A binder for this site on a bacterial HEPN domain-containing protein had to satisfy two kinds of chemistry at once. Nonpolar and aromatic side chains, which favor burial, lay among lysines, whose charged tips need water or a polar partner.

Target sequence: MSITCQDLLNFAEDCSSRNDEVGYRNAISRAYYAAYHNVYPAMQGGPKDNHQGLIDYLKTDSWKGNEIYNKTDLIALGYMLQSLKDNRILSDYKLSHDMNETDARVAITTSKKVFEKITEMTKSKIA

Starting sequence of the 65-residue minibinder: NRIHYLLAYILAFPDSARGKQLAAEIVELIDSLGDDEFVEKYGKSEDFTEDDIKYLIKFVRKVVQ

This is the structural model for those sequences.
């Protein structure tokens, strides 16, 4: 692997700093992928190569004995990823949908909160 | 269930304006019903047990502080 999920998040910031809609749309897209690739390797189970499948797993099956993490943390991650994914679909595929600086800022902030939550969840379970 | 969706949303987005507004509305409902009644009403789901709801009451109250 030649890049990291942090590289994707840093690029999302760069895209947003263009101060134009194509920049905001790409920031939203990269913020999603940064978060996805941060969460995916922290999970023991769940479907492989299935983005919506991972989100659905977090919301429902992950806390039924399949992961060591707290139920409420797993549910929160699922909802955060779902929000990021829904906006990524709009930014990538719905070219006539208006997307602005606020949308990009929310996506980047949410992605950063995913990184923070994974760090806290992983740290507490290692000890 | 509408209340379960709102609780999960608040868990995910506690710092957002919408998350804080929804938390305030949920706290008003909890205060109106009482903690024990809220737990009994919303804690009989496979996805949200009574212990989950007890935790979430504390969580949403912290969000509005």
């Amino acid at each position: 692997m030649s890049i990291t999920c942090q590289d994707l998040l840093n690029f999302a910031e760069d895209c947003s700093s263009r101060n134009d809609e194509v920049g905001y749309r790409n920031a939203i897209s990269r913020a999603y992928y940064a978060a996805y690739h941060n969460v995916y390797p922290a999970m023991q189970g769940g479907p492989k190569d299935n983005h919506q499948g991972l989100i659905d797993y977090l919301k429902t099956d992950s806390w039924k004995g399949n992961e060591i993490y707290n139920k409420t943390d797993l549910i929160a991650l699922g909802y955060m990823l779902q929000s990021l994914k829904d906006n990524r679909i709009l930014s990538d595929y719905k070219l006539s949908h208006d997307m602005n600086e606020t949308d990009a800022r929310v996506a980047i902030t949410t992605s950063k909160k995913v990184f923070e939550k994974i760090t806290e969840m992983t740290k507490s379970k290692i000890a | 269930n509408r209340i379960h969706y709102l609780l999960a949303y608040i868990l995910a987005f506690p710092d957002s304006a919408r998350g804080k507004q929804l938390a305030a509305e949920i706290v008003e409902l909890i205060d109106s019903l009482g903690d024990d009644e809220f737990v009994e009403k919303y804690g009989k789901s496979e996805d949200f047990t009574e212990d989950d709801i007890k935790y979430l009451i504390k969580f949403v109250r912290k969000v509005v502080q």

In the starting complex, the binder's first helix set Y5, A8 and A12 against target Y79, and L11 against target T72. The following loop presented F13 and D15. A later binder loop supplied E46, D47 and F48, which met target W63, K64, K71 and I75, while helix 4 added D52 and Y55.

All structures and effects on binding were computed, not measured, and each verdict rested on a model's assessment of the predicted interface. Every design was made from, and compared with, the best one up to that point, called the parent sequence.

## Design 1: L11R and A12S

The helix 1 swaps L11R and A12S had a strongly negative predicted effect. L11 had rested on target T72, and A12 on target A76 and Y79, but the variant could not be placed reliably. Adding charge and polarity to these close contacts may have made them costlier to bury, though neither swap could be blamed alone.

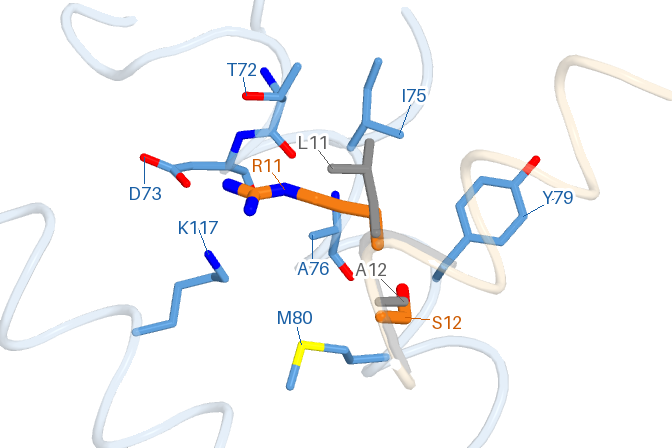
L11R and A12S laid onto the parent's pose near target T72, A76 and Y79, with old side chains gray, new ones orange and target residues blue. In every panel, a dashed line is a polar contact in that particular model; the text follows the consensus of the predictions, so the two can differ.

## Design 2: A8W and D52E

For A8W with D52E, the predicted effect was negative. A8 had placed a methyl group against target Y79, and D52 had formed a salt bridge with target K71. No dependable binding geometry emerged. The indole may have been too bulky, or the longer acid poorly spaced for the lysine.

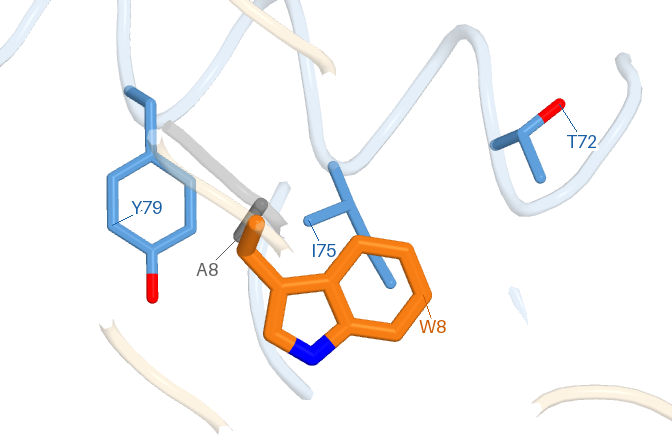
A8W beside target T72, I75 and Y79.

## Design 3: A8R and L11A

Combining A8R and L11A gave a large negative predicted effect. A long cation replaced the methyl group facing target Y79, while the side chain against target T72 lost most of its carbon. Crowding and lost packing were both plausible, but the binder's position was too uncertain to distinguish them.

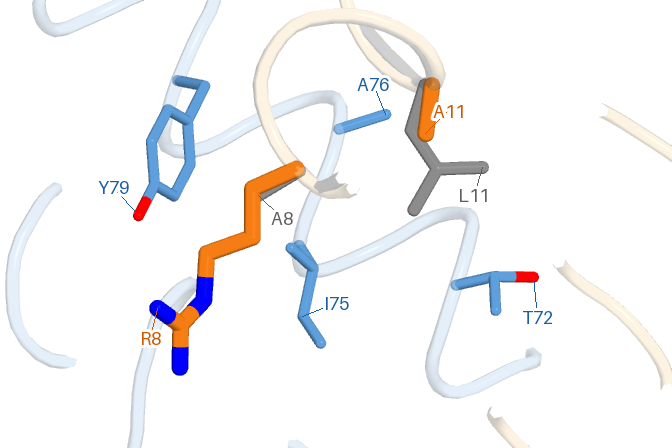
A8R and L11A superimposed on the parent's pose, with target T72, I75, A76 and Y79.

## Design 4: Y5L, L11V, D15P and D47L

The predicted effect of Y5L, L11V, D15P and D47L together was strongly negative. Binder Y5 had met target Y79, L11 had met T72, D15 had paired with K113, and D47 had engaged W63 and K71. Proline could not replace the salt bridge made by D15, but without a credible modelled complex, the responsible swap remained unknown.

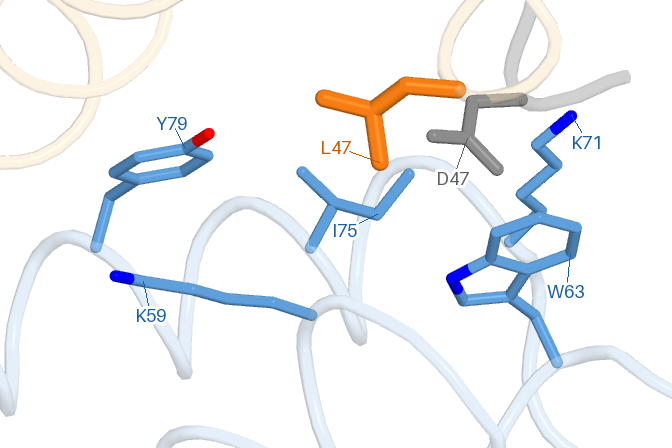
D47L among target K59, W63, K71, I75 and Y79.

## Design 5: Y55T

On its own, Y55T had a sharply negative predicted effect. The helix 4 tyrosine had lain against target T72, and with threonine there the binder had no well-defined placement. A short, branched side chain probably could not supply the reach and broad face of the ring.

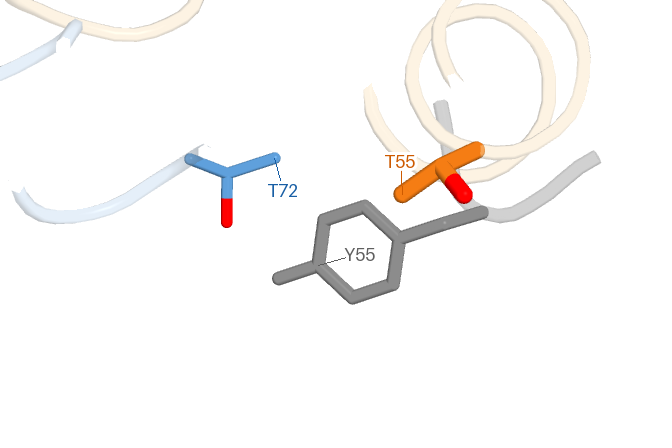
Y55T opposite target T72.

## Design 6: Y5E and L6D

With Y5E and L6D in helix 1, the predicted effect was positive. Y5 had pressed against target Y79, whereas E5 only grazed it, and position 6 made no lasting target contact before or after. The contacts did not explain the gain, although added negative charge may have suited the lysine-rich site. Both swaps entered the parent sequence.

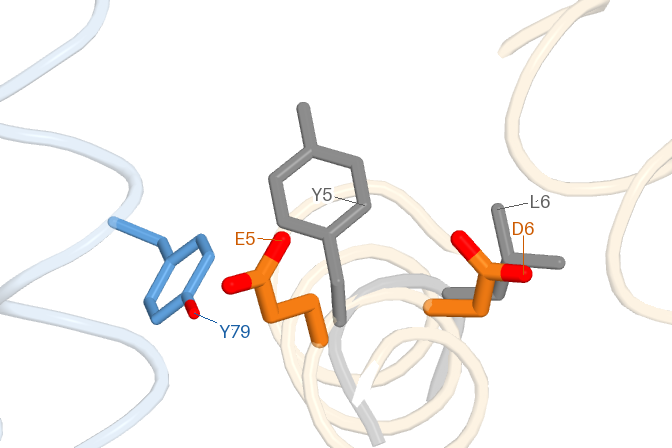
Y5E and L6D, shown with target Y79.

## Design 7: F13D and D47N

The loop swaps F13D and D47N produced a strongly negative predicted effect. F13 had covered target Y79, M80 and S83, while D47 had touched target W63 and made a backbone hydrogen bond to K71. The new contacts could not be established. Putting a carboxylate on a largely nonpolar patch seemed the likelier cause, though it was not tested separately.

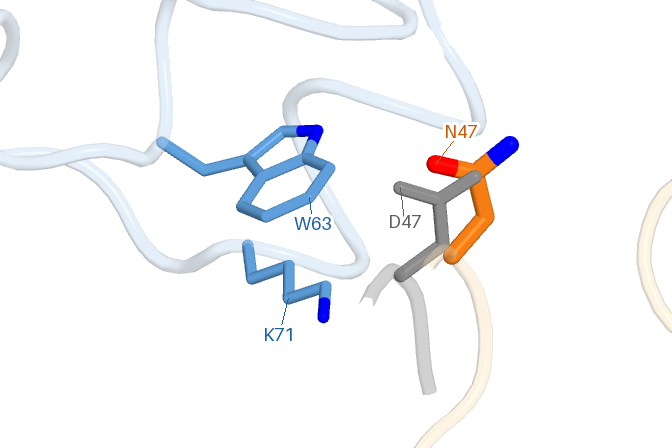
D47N near target W63 and K71.

## Design 8: A12L and E46D

When A12L was paired with E46D, the predicted effect was heavily negative. A12 had fitted against target A76 and Y79, and E46 had formed a salt bridge with target K64. The variant found no convincing orientation, perhaps because leucine held the helices apart or because the shorter acid had less reach.

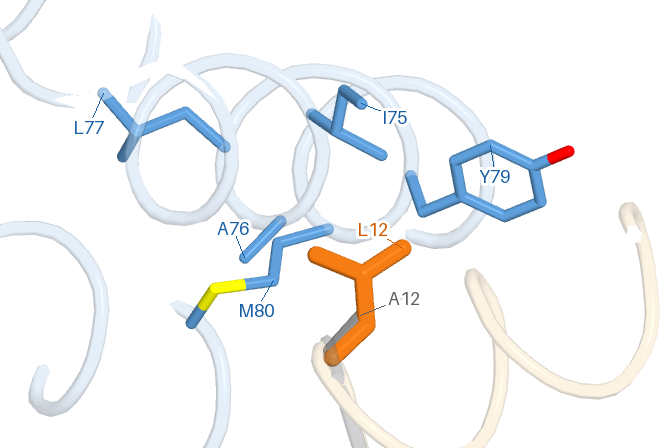
A12L overlaid on the parent's pose, facing target A76, Y79 and M80.

## Design 9: F48Q and Y55S

F48Q and Y55S together had a large negative predicted effect. The binder's rings had lain on target I75 and T72, respectively, and their smaller polar replacements left the complex ill-defined. Loss of aromatic packing was a reasonable inference, in keeping with Y55T.

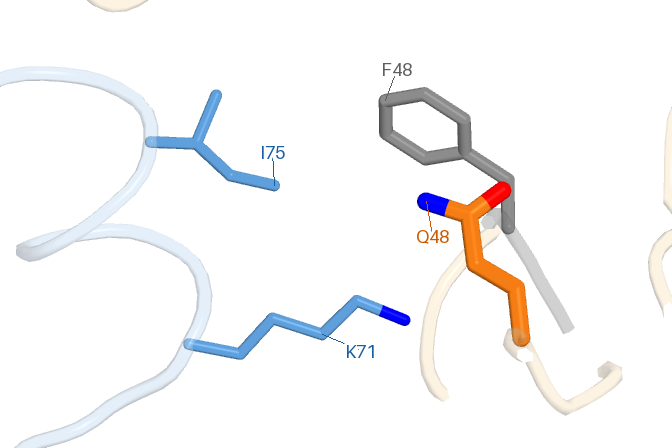
F48Q placed on the parent's pose beside target K71 and I75.

## Design 10: A8M and F13L

For A8M plus F13L, the predicted effect was strongly negative. A8 and F13 had both contacted target Y79, with F13 extending to M80 and S83. The replacements were also nonpolar, yet no trustworthy arrangement resulted, suggesting that size and shape mattered at one or both positions.

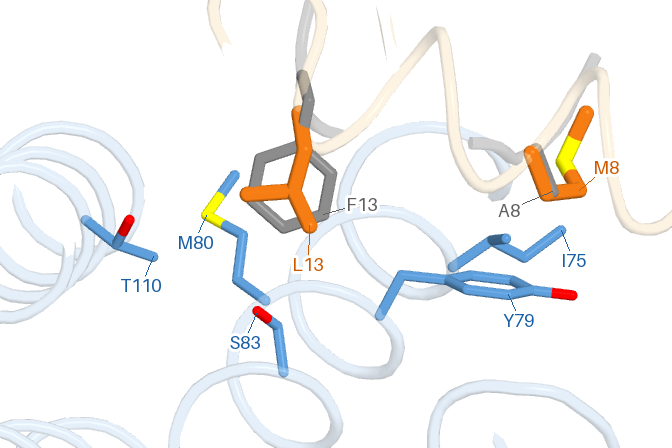
F13L and A8M with target I75, Y79, M80 and S83.

## Design 11: A12L and D15E

A12L, this time with D15E, gave a severely negative predicted effect. D15 had paired with target K113, and glutamate kept that charge, but the binder could no longer be positioned with confidence. Both designs containing A12L fared badly, which pointed to limited room against target A76 and Y79 without isolating the swap.

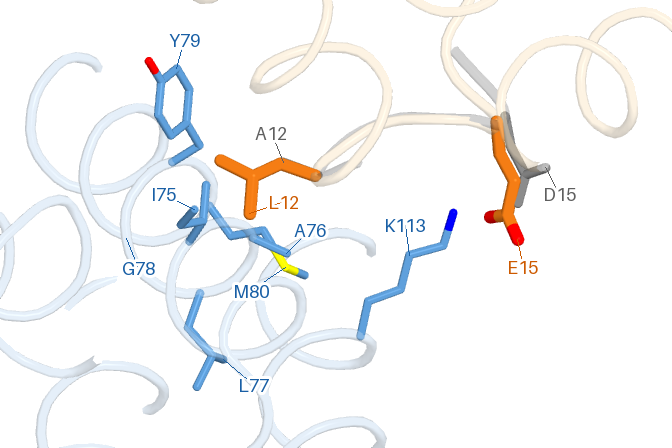
A12L and D15E mapped onto the parent's pose near target A76, Y79 and K113.

## Design 12: D47S and T49N

The predicted effect of the loop swaps D47S and T49N was positive. S47 gave up the aspartate's contact with target W63 but kept the backbone hydrogen bond to target K71. N49 brushed that lysine, whereas T49 had had no regular partner. Binder E46 also gained a backbone hydrogen bond to K71, so the loop may have settled into a better position. Both swaps were carried forward.

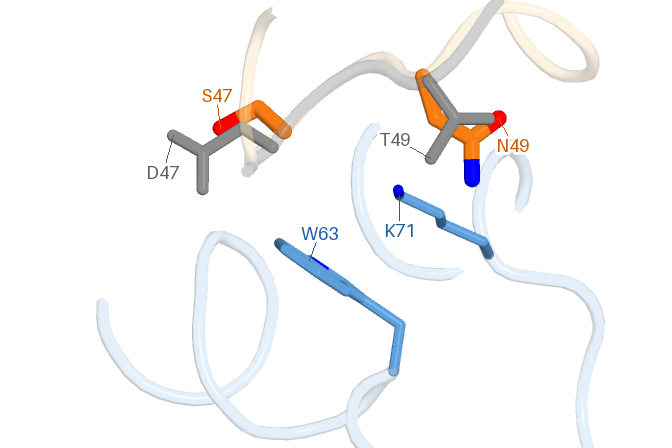
D47S and T49N alongside target W63 and K71.

## Design 13: E5Q and L11D

Introducing E5Q and L11D had a strongly negative predicted effect. In the current parent sequence, E5 formed a hydrogen bond with target Y79, and L11 still lay on target T72. The variant's binding mode was unresolved. Aspartate was probably a poor substitute for leucine's nonpolar surface, and neutralizing E5 may have added to the cost.

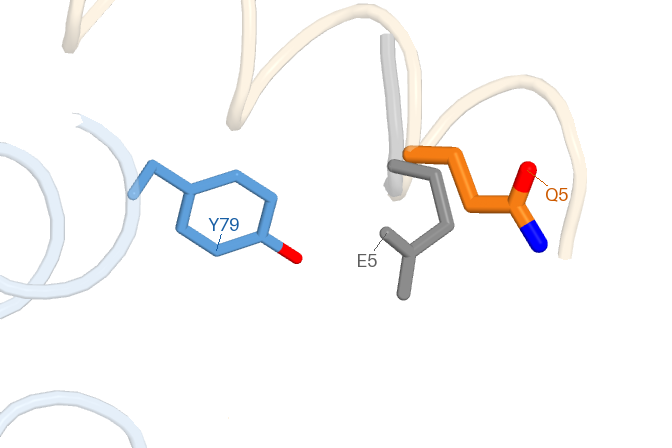
E5Q laid over the parent's pose next to target Y79.

## Design 14: F48V

The single swap F48V brought a large negative predicted effect. F48 had leaned on target I75, and the valine variant had no reliable docking geometry. Because valine is also hydrophobic, the result suggested that this loop position needed the ring's size or shape, whether to reach the target or to support the loop.

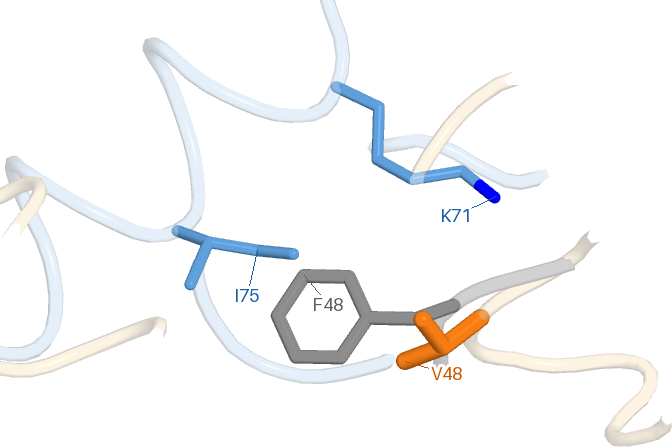
F48V facing target K71 and I75.

## Design 15: E5D, L11R, E46D and S47M

Taken together, E5D, L11R, E46D and S47M had a negative predicted effect. D5 kept the hydrogen bond to target Y79, and M47 the backbone bond to target K71. R11 exchanged packing against target T72 for a salt bridge with D73, but approached the positive charge of K117.

D46 still paired with target K64, yet lacked the glutamate's contact with W63 and backbone bond to K71. Binder A12 also came away from target Y79. The new ion pair apparently did not repay these losses.

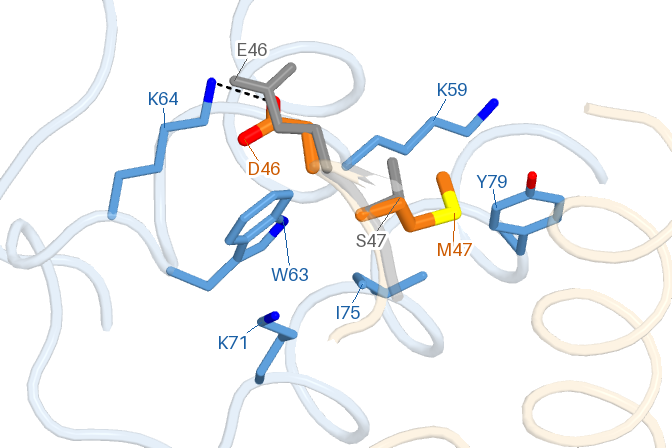
E46D and S47M among target W63, K64, K71 and Y79.

## Design 16: S47M

Made alone, S47M had a positive predicted effect. Serine and methionine made the same backbone hydrogen bond to target K71, so the contacts offered no explanation. The swap joined the parent sequence, and its benefit suggested that the preceding design had suffered from its other changes.

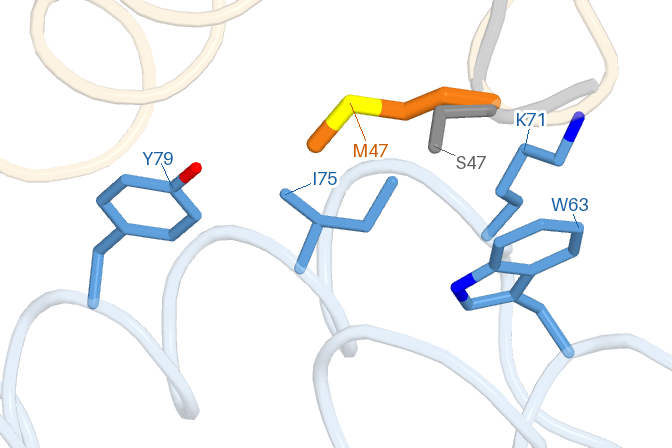
S47M with target W63, K71, I75 and Y79.

## Design 17: R2K, A17E, M47R and E50K

For R2K, A17E, M47R and E50K, the combined predicted effect was positive. R47 retained the backbone bond to target K71, lay against target W63 and Y79, and formed a hydrogen bond with Y79. Arginine suits such aromatic surroundings because its long chain and flat, polar tip allow both packing and hydrogen bonding.

Binder positions 2, 17 and 50, in helices 1, 2 and 4, had no persistent target contacts in either design. M47R was therefore a plausible contributor, but its share was not isolated. All four swaps were kept.

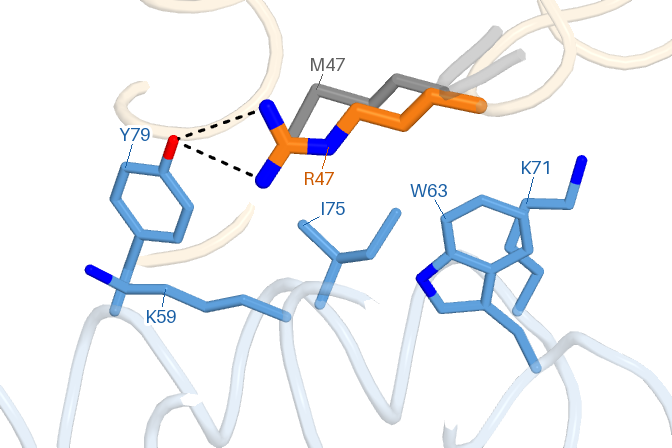
M47R amid target W63, K71, I75 and Y79.

## Design 18: Y9L, L11M, E46K and N49L

Y9L, L11M, E46K and N49L jointly had a strongly negative predicted effect. Binder positions 9 and 49 still only skimmed target Y79 and K71, respectively. M11 reached target I75 as well as T72, but A12 lost contact with Y79.

E46 had nestled against target W63 and K64, with a salt bridge to K64 and a backbone bond to K71, whereas K46 made only glancing contact with W63 and K71. Reversing a charge beside these lysines probably contributed, although the other swaps could not be excluded.

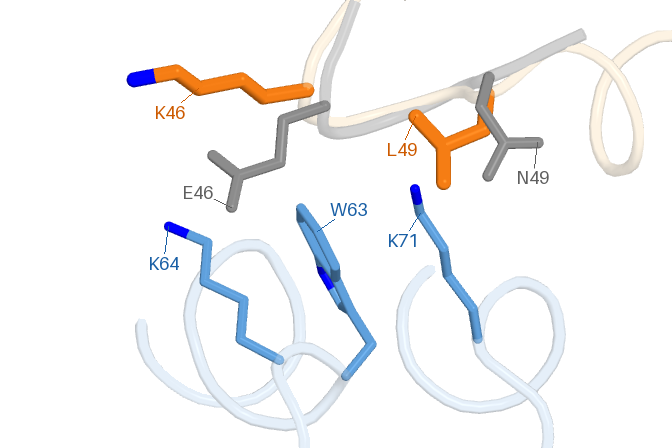
E46K and N49L near target W63, K64 and K71.

## Design 19: A8V

The predicted effect of A8V was negative. Valine kept alanine's contact with target Y79 and added target I75. However, binder E5 lost its hydrogen bond to Y79, and A12 separated from A76 and Y79. The branched side chain seemed to prop helix 1 away from the target, consistent with the poorer results of every other design that enlarged position 8.

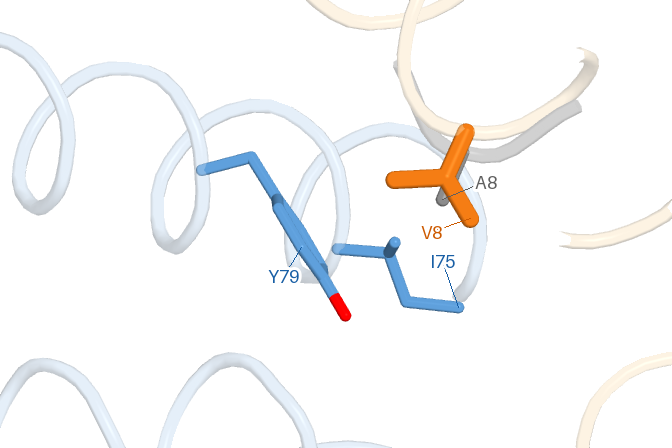
A8V against target I75 and Y79.

## What the target favored

Design 17 was the best overall, with a confidently modelled interface and predicted binding far better than that of the start. It carried R2K, Y5E, L6D, A17E, D47R, T49N and E50K.

Final sequence: NKIHEDLAYILAFPDSERGKQLAAEIVELIDSLGDDEFVEKYGKSERFNKDDIKYLIKFVRKVVQ

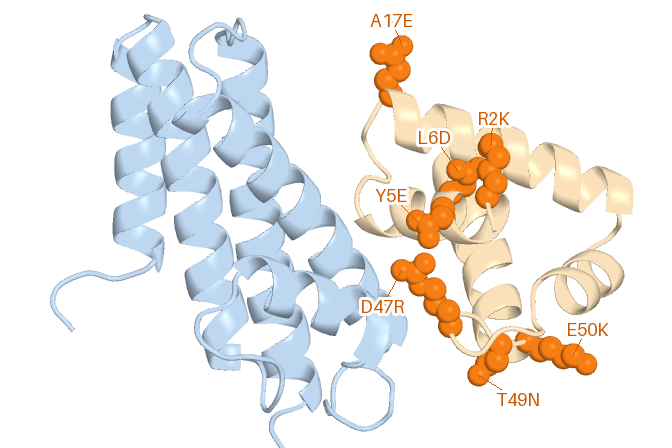
The whole final complex, with the target pale blue, the binder pale orange and side chains that differ from the start as orange spheres.

The predictions favored small side chains where helix 1 crossed target A76 and Y79, with alanine at binder positions 8 and 12. Around them they favored larger hydrophobic groups: L11 and Y55 on target T72, F48 on I75, and F13 across Y79, M80 and S83. Single swaps supported A8, F48 and Y55, while the case for the others rested on combined changes.

At the polar edge, the best model paired binder acids D15, E46 and D52 with target K113, K64 and K71, respectively, and E5 formed a hydrogen bond with Y79. Binder positions 46 and 47 held target K71 through backbone hydrogen bonds. Position 47 accepted varied side chains, with arginine also engaging target W63 and Y79.

On this evidence, the changes to avoid were added bulk at the alanines, loss of the rings at 13, 48 and 55, a shortened or charged side chain at 11, and a positive charge at 46.